The target is a MarR family DNA-binding transcriptional regulator from Eubacteriales: MPKEEYSRLNTFLVDTFNVILKTEEKALSSGRFGELSIREMHIIETVCAANREGGSNRTTDIAQDQGVTPGTLTVAINRLVRKGYIRRLQDEDDKRIIRLYPTRKGEEANRHHERFHQNMVLAVTNRLDQAELETLERALEVIRTYFNSNLQEELWQSES

The starting design was a 67-residue minibinder: MTEKEKLLAAYEELLAAFKALTKYLEAIAEFMKDDPDEDFQKFLRKNIKKSKEAVAEAEKAIEKIKQ

The predicted pose of the binder on its target:
Amino acid sequence: MPKEEYSRLNTFLVDTFNVILKTEEKALSSGRFGELSIREMHIIETVCAANREGGSNRTTDIAQDQGVTPGTLTVAINRLVRKGYIRRLQDEDDKRIIRLYPTRKGEEANRHHERFHQNMVLAVTNRLDQAELETLERALEVIRTYFNSNLQEELWQSES
Amino acid sequence: MTEKEKLLAAYEELLAAFKALTKYLEAIAEFMKDDPDEDFQKFLRKNIKKSKEAVAEAEKAIEKIKQ
């Protein structure tokens, strides 16, 4: 692909990603959980998933999943505990392990945000036919694979 | 494959991606159509206009390559 066309594709993708993010931010800020930032909402989602799906709810494992240091995660978790969305509990068998659990408010926030995503997916699928959906999925998969490959190379280089 | 054929294949892939993403943006705009924030509505319309311009540019490039 010529260099100029890659630049146009990159600009198009960045603009599209910004629209998706702005839409998510708008929906969050307009609802009853508007005190949460997008980052805070994603942390709640991760904690809910870890407790529901058999993954690890250890603070250190959640930090790794979020791509941040445990110290960075701890600052965000402190705010979420104060806001009433997450609680900490020492592990029953190993006092050095701190586990993260959603509160009832945290679970409700997570379900509210899941409903937004479900409704958006439904709106998209109702406006595109099957062939258009397959084209979109193929285009997004090519893009995802390209960026994941480049990110993995950068992570390996930074760790050497 | 000739250089012309490689270039055409690249532009066709780009066009398909731009068309699919434009439809996705239009679906988002319909989903959010009742939001009263005029600055947000302008943001959506501006981005859809930009994406349609990118589609038109890709279509013109394909026509030039085929000549």
């Amino acid at each position: 692909m010529p260099k100029e066309e890659y630049s146009r594709l990159n600009t198009f993708l960045v603009d599209t990603f910004n629209v998706i993010l702005k839409t998510e931010e708008k929906a969050l800020s307009s609802g009853r959980f508007g005190e949460l930032s997008i980052r805070e909402m994603h942390i709640i989602e991760t904690v809910c998933a870890a407790n529901r799906e058999g993954g690890s709810n250890r603070t250190t494992d959640i930090a790794q999943d979020q791509g941040v240091t445990p110290g960075t995660l701890t600052v965000a978790i402190n705010r979420l505990v104060r806001k009433g969305y997450i609680r900490r509990l020492q592990d029953e068998d190993d006092k050095r392990i701190i586990r993260l659990y959603p509160t009832r408010k945290g679970e409700e926030a997570n379900r509210h945000h899941e409903r937004f995503h479900q409704n958006m997916v439904l709106a998209v699928t109702n406006r595109l036919d099957q062939a258009e959906l397959e084209t979109l999925e193929r285009a997004l998969e090519v893009i995802r694979t390209y960026f994941n490959s480049n990110l993995q190379e950068e992570l390996w280089q930074s760790e050497s | 494959m000739t250089e012309k054929e490689k270039l055409l294949a690249a532009y066709e892939e780009l066009l398909a991606a731009f068309k699919a993403l434009t439809k996705y943006l239009e679906a988002i705009a319909e989903f959010m159509k009742d939001d009263p924030d005029e600055d947000f509505q302008k943001f959506l319309r501006k981005n859809i206009k930009k994406s349609k311009e990118a589609v038109a540019e890709a279509e013109k490039a394909i026509e030039k390559i085929k000549q």

The site was almost entirely helical. One side, including target Phe12, Thr16, Val19, Lys22 and Lys26, met both binder helices and the loop between them. The other, running from target Phe116 to around Ala139, lay against the binder's first helix. All structures and changes in binding described here came from computation, and none was measured.

## Trial 1: F40Q

Binder Phe40, early in the second helix, rested against target Lys22, Thr23 and Lys26. Substituting glutamine decreased predicted affinity sharply, and the complex could no longer be modelled with confidence. The ring probably covered the hydrocarbon stems of those lysines in a way that a flexible, polar amide could not.

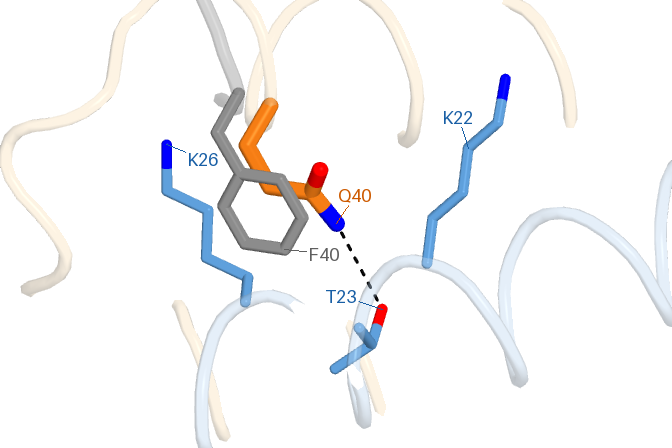
F40Q beside target Lys22, Thr23 and Lys26, with the old side chain in gray, the new one in orange and target residues in blue. Each close-up shows one of several predicted models, with close polar atoms joined by dashes; the text follows the consensus of the predictions, so the two can differ.

## Trial 2: F40Y

F40Y added a hydroxyl to the same ring facing target Lys22, Thr23 and Lys26. Predicted affinity was essentially unchanged. Tyr40 kept those neighbours and hydrogen-bonded to Thr23, suggesting that a polar group was acceptable here while the ring remained. The starting design stayed on as the parent sequence.

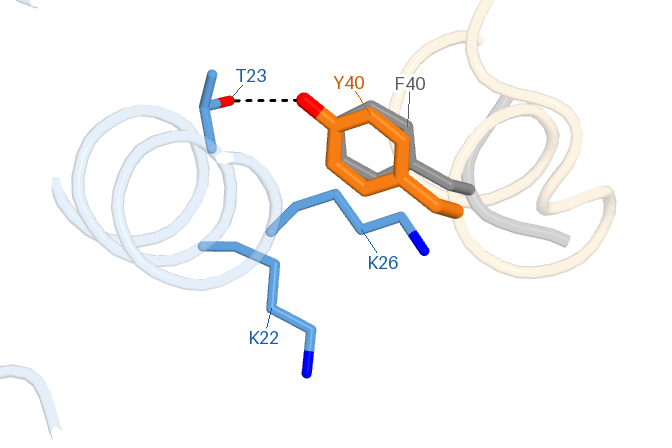
F40Y with target Lys22, Thr23 and Lys26.

## Trial 3: F31D

Near the end of the first helix, binder Phe31 lay against target Phe116, Asn119, Met120 and Ala123. With aspartate there, predicted affinity decreased. No reliable binding geometry emerged, but a short, charged side chain would be a poor substitute for a ring covering this largely nonpolar patch.

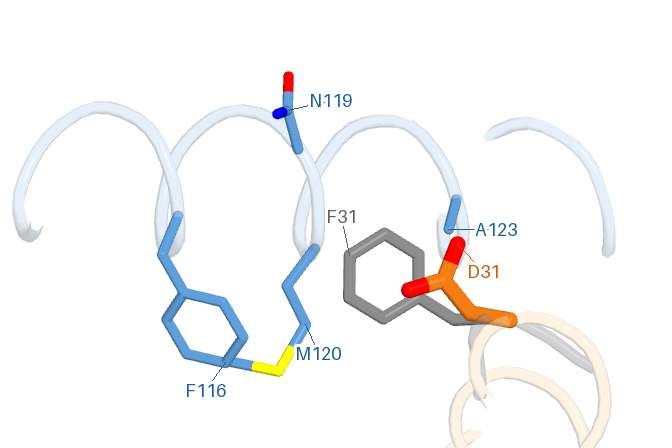
F31D with target Phe116, Asn119, Met120 and Ala123.

## Trial 4: A10L

Binder Ala10, in the first helix, had no consistent target partner. Changing it to leucine left predicted affinity about level. Leu10 reached target Met1, while binder Ala20 lost touch with target Thr135. Contact with a chain end, which is often mobile, may have been worth little.

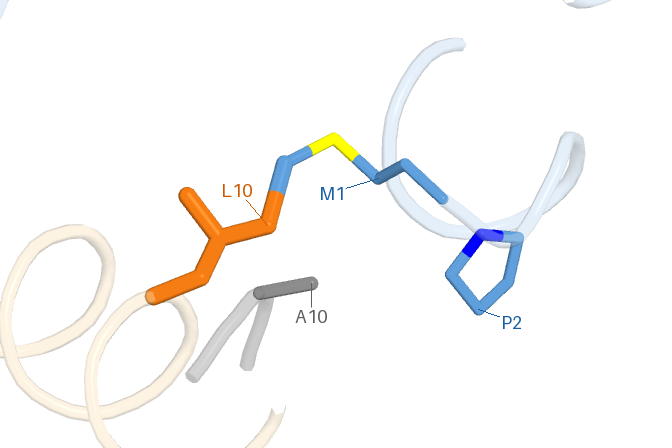
A10L near target Met1 and Pro2.

## Trial 5: L21Y, D37V and F43K

Binder Leu21 touched target Phe12 and Leu136, loop residue Asp37 formed a salt bridge with target Lys26, and binder Phe43 leaned on target Val19 and Lys22. Replacing all three caused a large decrease in predicted affinity and left the binder's placement uncertain. Tyrosine may have crowded a nonpolar spot, valine removed a complementary charge, and lysine may have been repelled by target Lys22. Their shares could not be separated.

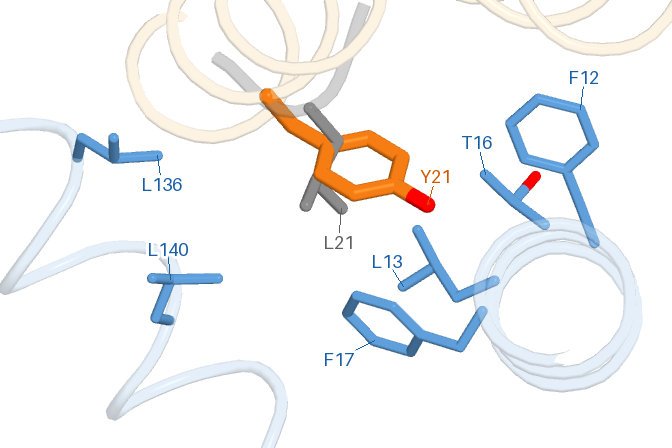
L21Y among target Phe12, Leu13, Thr16, Phe17, Leu136 and Leu140.

## Trial 6: K23E, D35N and F40M

These substitutions altered binder Lys23, which paired with target Glu132 and touched Leu128; binder Asp35, which paired with target Lys26; and the binder's Phe40 ring beside that lysine. Predicted affinity decreased steeply, with no trustworthy model of the complex. Placing glutamate opposite Glu132 was a plausible cause, though losing the ring or the loop charge could also have contributed.

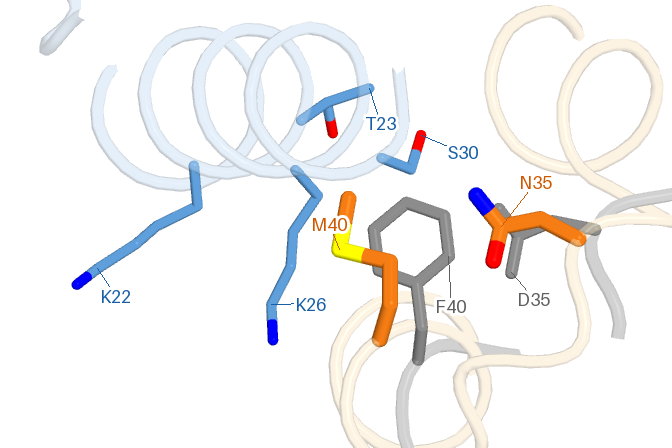
F40M and D35N with target Lys22, Thr23, Lys26 and Ser30.

## Trial 7: A20E

Binder Ala20 sat midway along the first helix, against target Thr135 and Leu136. Glutamate at this position alone produced a large decrease in predicted affinity. The bound arrangement was unresolved, but the helices probably approached too closely here for a long, charged side chain, especially with target Glu132 nearby.

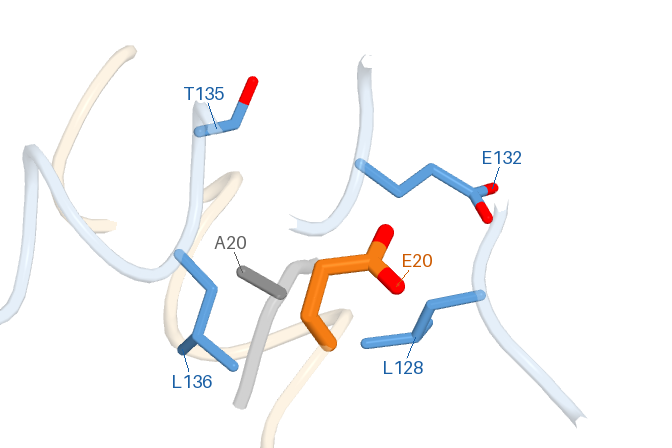
A20E with target Leu128, Glu132, Thr135 and Leu136.

## Trial 8: D35Y

Tyrosine replaced Asp35 in the binder's loop, a salt-bridge partner of target Lys26. Predicted affinity hardly moved. Tyr35 lay against the same lysine and hydrogen-bonded to its backbone, which may have offset the lost charge pair. That particular salt bridge therefore looked replaceable.

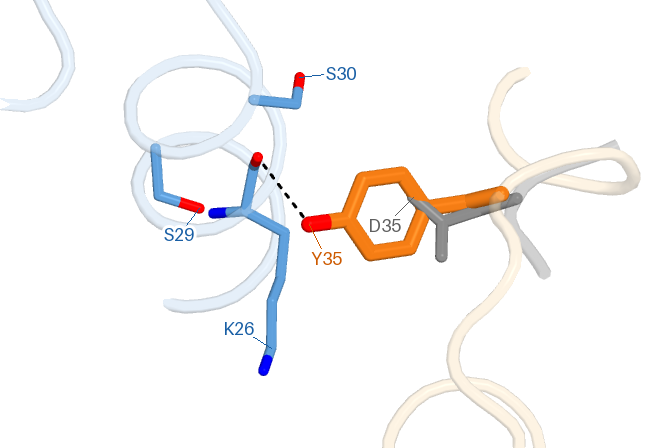
D35Y near target Lys26, Ser29 and Ser30.

## Trial 9: L14A, I28V and F31N

Three side chains on the binder's first helix were made smaller: Leu14, next to target Met1 and Leu9; Ile28, next to target Val19 and Thr23; and Phe31, on the patch around target Met120. Predicted affinity decreased, and no dependable pose was found. Lost nonpolar surface was the likely reason, consistent with F31D, although no single substitution could be blamed.

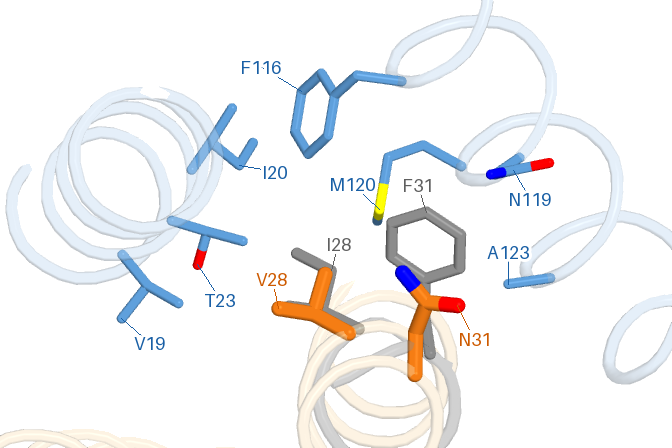
F31N and I28V with target Val19, Ile20, Thr23, Phe116, Asn119, Met120 and Ala123.

## Trial 10: A16S

Binder Ala16, in the first helix, only grazed target Thr135. Serine made no appreciable difference to predicted affinity. Its contact was just as marginal, as might be expected for a small change at the rim of the interface.

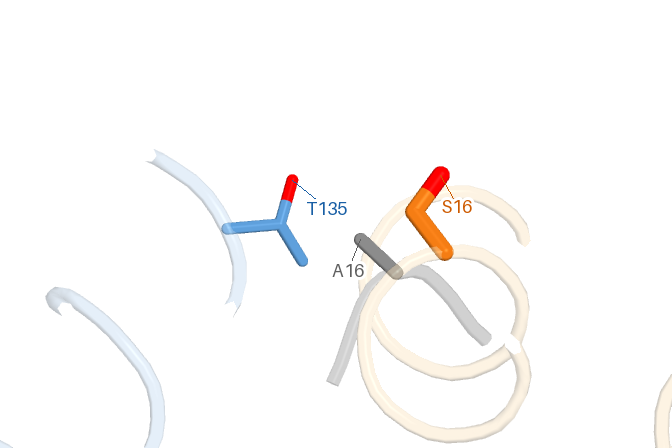
A16S beside target Thr135.

## Trial 11: A16P, D37Q and N47R

Proline went in at that same rim position, glutamine replaced binder Asp37 opposite target Lys26, and arginine replaced binder Asn47, which touched target Val19. The combination decreased predicted affinity and gave no clear docking arrangement. Proline could have distorted the first helix, though the lost salt bridge or the bulky arginine were also possible causes.

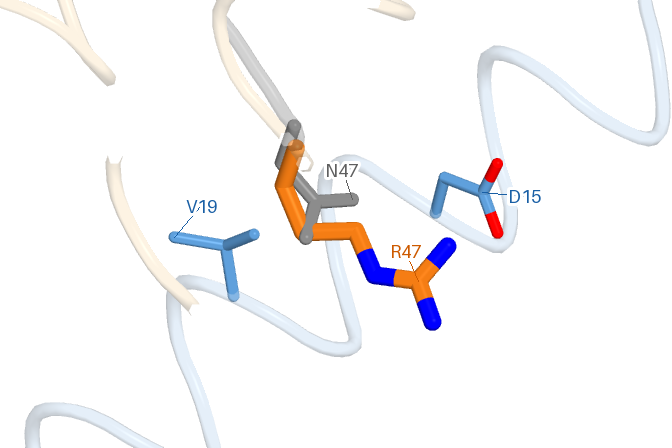
N47R with target Asp15 and Val19.

## Trial 12: F18I

Binder Phe18, on the first helix, contacted target Leu9 and Phe12. Predicted affinity held steady with isoleucine in its place. Ile18 gave up Leu9 but kept Phe12, so a smaller hydrophobic residue seemed sufficient. The parent sequence was still the starting design.

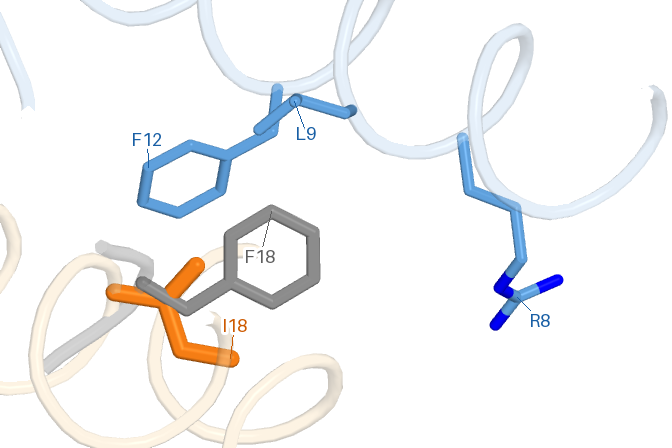
F18I with target Arg8, Leu9 and Phe12.

## Trial 13: A17Q

Binder Ala17, in the first helix, just brushed target Ala139. Lengthening it to glutamine increased predicted affinity, and A17Q entered the parent sequence. Gln17 settled against target Thr135 and Ala139, while binder Tyr24 gained contact with target Leu140. The longer side chain probably filled space that alanine had left open, since no hydrogen bond from it to the target appeared.

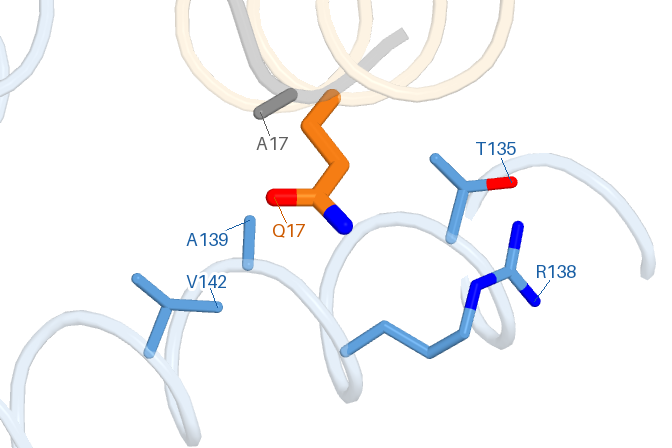
A17Q with target Thr135, Arg138, Ala139 and Val142.

## Trial 14: E57M

Binder Glu57, late in the second helix, made no persistent target contact in the parent sequence. Swapping it for methionine left predicted affinity much the same, so glutamate stayed. Met57 did lie against target Arg8, but this peripheral contact may have been too exposed to matter.

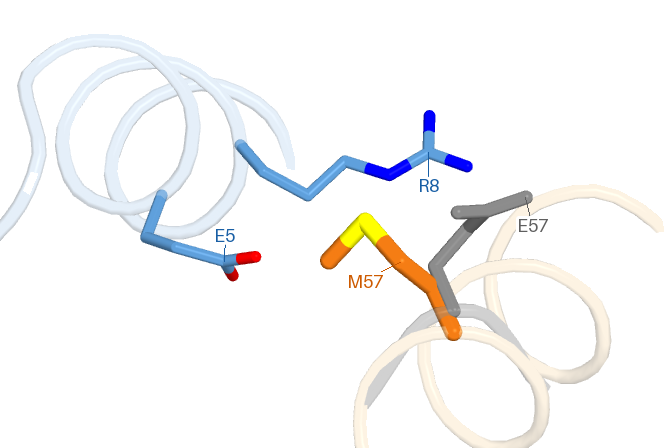
E57M near target Glu5 and Arg8.

## Trial 15: L25H

Histidine replaced binder Leu25, a first-helix residue that touched target Val19 in the parent sequence. Predicted affinity increased, and L25H was carried forward with A17Q. His25 retained Val19 and both contacted and hydrogen-bonded to target Thr16. A ring with polar nitrogens plausibly suited a surface where a hydroxyl sat among nonpolar groups. Nearby packing also shifted, with binder Met32 trading target Thr23 for Phe116, so the hydrogen bond may not have been the whole explanation.

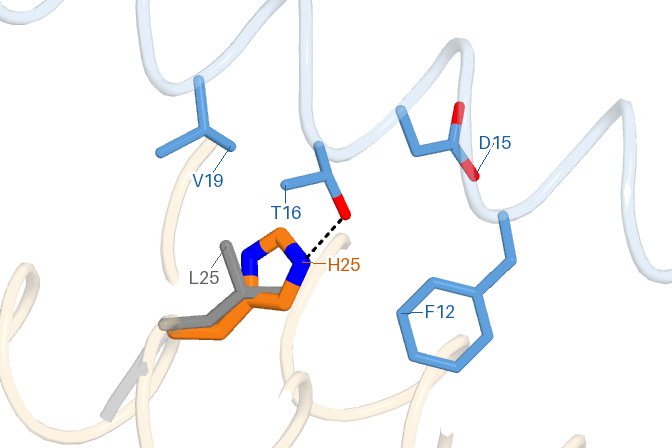
L25H with target Phe12, Asp15, Thr16 and Val19.

## Trial 16: D35S, F40L and F43Y

Binder Asp35 paired with target Lys26, binder Phe40 covered target Lys22 and Lys26, and binder Phe43 met target Asn18, Val19 and Lys22. Changing them together decreased predicted affinity, and the set was dropped. Ser35 had no lasting contact, Leu40 still reached both lysines, and Tyr43 lost Asn18. Unlike the earlier tyrosine, serine offered nothing in exchange for the salt bridge, and leucine may have covered the lysines less well than a ring. Neither explanation was tested alone.

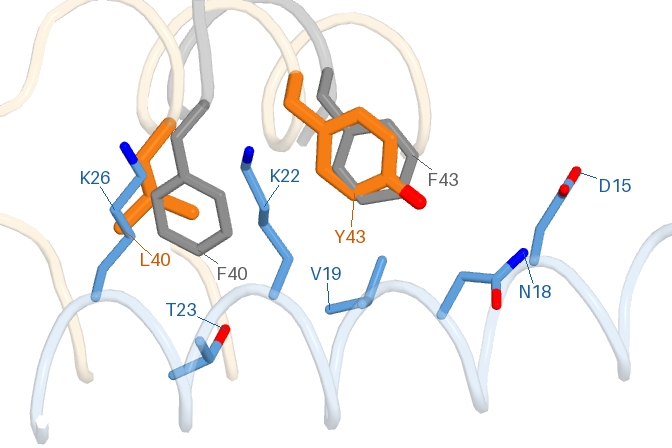
F43Y and F40L with target Asp15, Asn18, Val19, Lys22, Thr23 and Lys26.

## Trial 17: F43M, N47Q and A54M

These substitutions ran along one face of the binder's second helix, where Phe43 touched target Asn18, Val19 and Lys22, binder Asn47 touched target Val19, and binder Ala54 touched target Phe12. The result was an increase in predicted affinity, and all three joined the parent sequence.

Met43 kept Asn18 and Val19. Gln47 lay against target Phe12, Asp15 and Val19, hydrogen-bonding to the Phe12 backbone and to target Thr16, while Met54 spanned target Leu9 and Phe12. Extra reach at positions 47 and 54 probably fitted this helix more closely to the target, but the gain could be assigned only to the group.

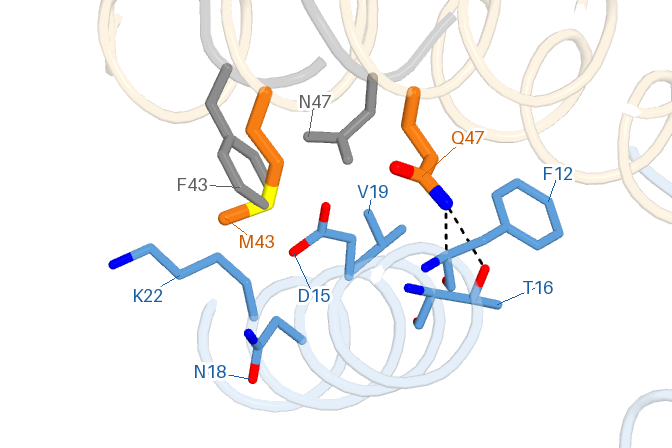
N47Q and F43M with target Phe12, Asp15, Thr16, Asn18, Val19 and Lys22.

## Trial 18: Y24V

From the first helix, binder Tyr24 bridged both sides of the site, touching target Ile20, Val124 and Leu136. Predicted affinity decreased when it became valine, so tyrosine was retained. Val24 reached only Val124 and was apparently too short to fill this hydrophobic space.

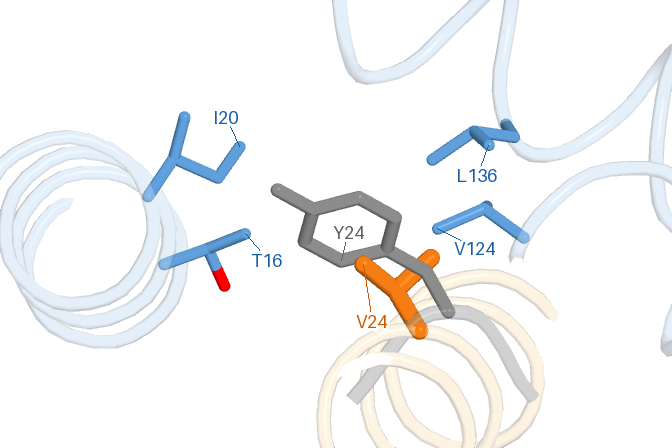
Y24V with target Thr16, Ile20, Val124 and Leu136.

## The final design and what the predictions favored

The best design came from trial 17 and carried A17Q, L25H, F43M, N47Q and A54M, with a large increase in predicted affinity over the start.

Its sequence was: MTEKEKLLAAYEELLAQFKALTKYHEAIAEFMKDDPDEDFQKMLRKQIKKSKEMVAEAEKAIEKIKQ

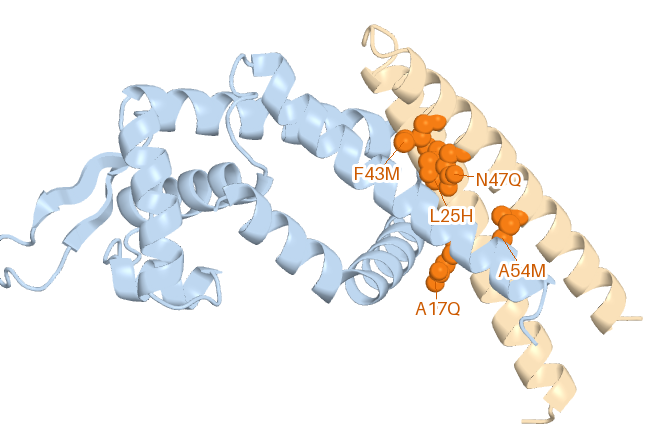
The final complex, with the target in pale blue, the binder in pale orange and side chains that differ from the start as orange spheres.

The predictions favored a largely hydrophobic first helix with side chains sized to their surroundings. That meant a small residue at binder position 20 against target Thr135 and Leu136, a large aromatic at 24 between target Ile20, Val124 and Leu136, and another at 31 by target Phe116 and Met120. Near target Phe12, the binder kept Leu21 and accepted either phenylalanine or isoleucine at 18.

Around that core, they favored reach and well-placed polar groups: binder Gln17 toward target Thr135 and Ala139, binder His25 by target Thr16, and the binder's Met43, Gln47 and Met54 as a set. In the final model, the hydrogen bond to Thr16 came from Gln47 rather than His25. Target Lys22 and Lys26 were best served by an aromatic ring at binder position 40 and an acidic loop, although tyrosine could stand in at 35.

The clearest things to avoid were acidic residues at binder positions 20 and 31, glutamine at 40 and a short side chain at 24. Reversing the charge at 23 and putting proline in the first helix were suspect, but appeared only in combinations. Added contacts at peripheral positions 10 and 57 brought no predicted benefit.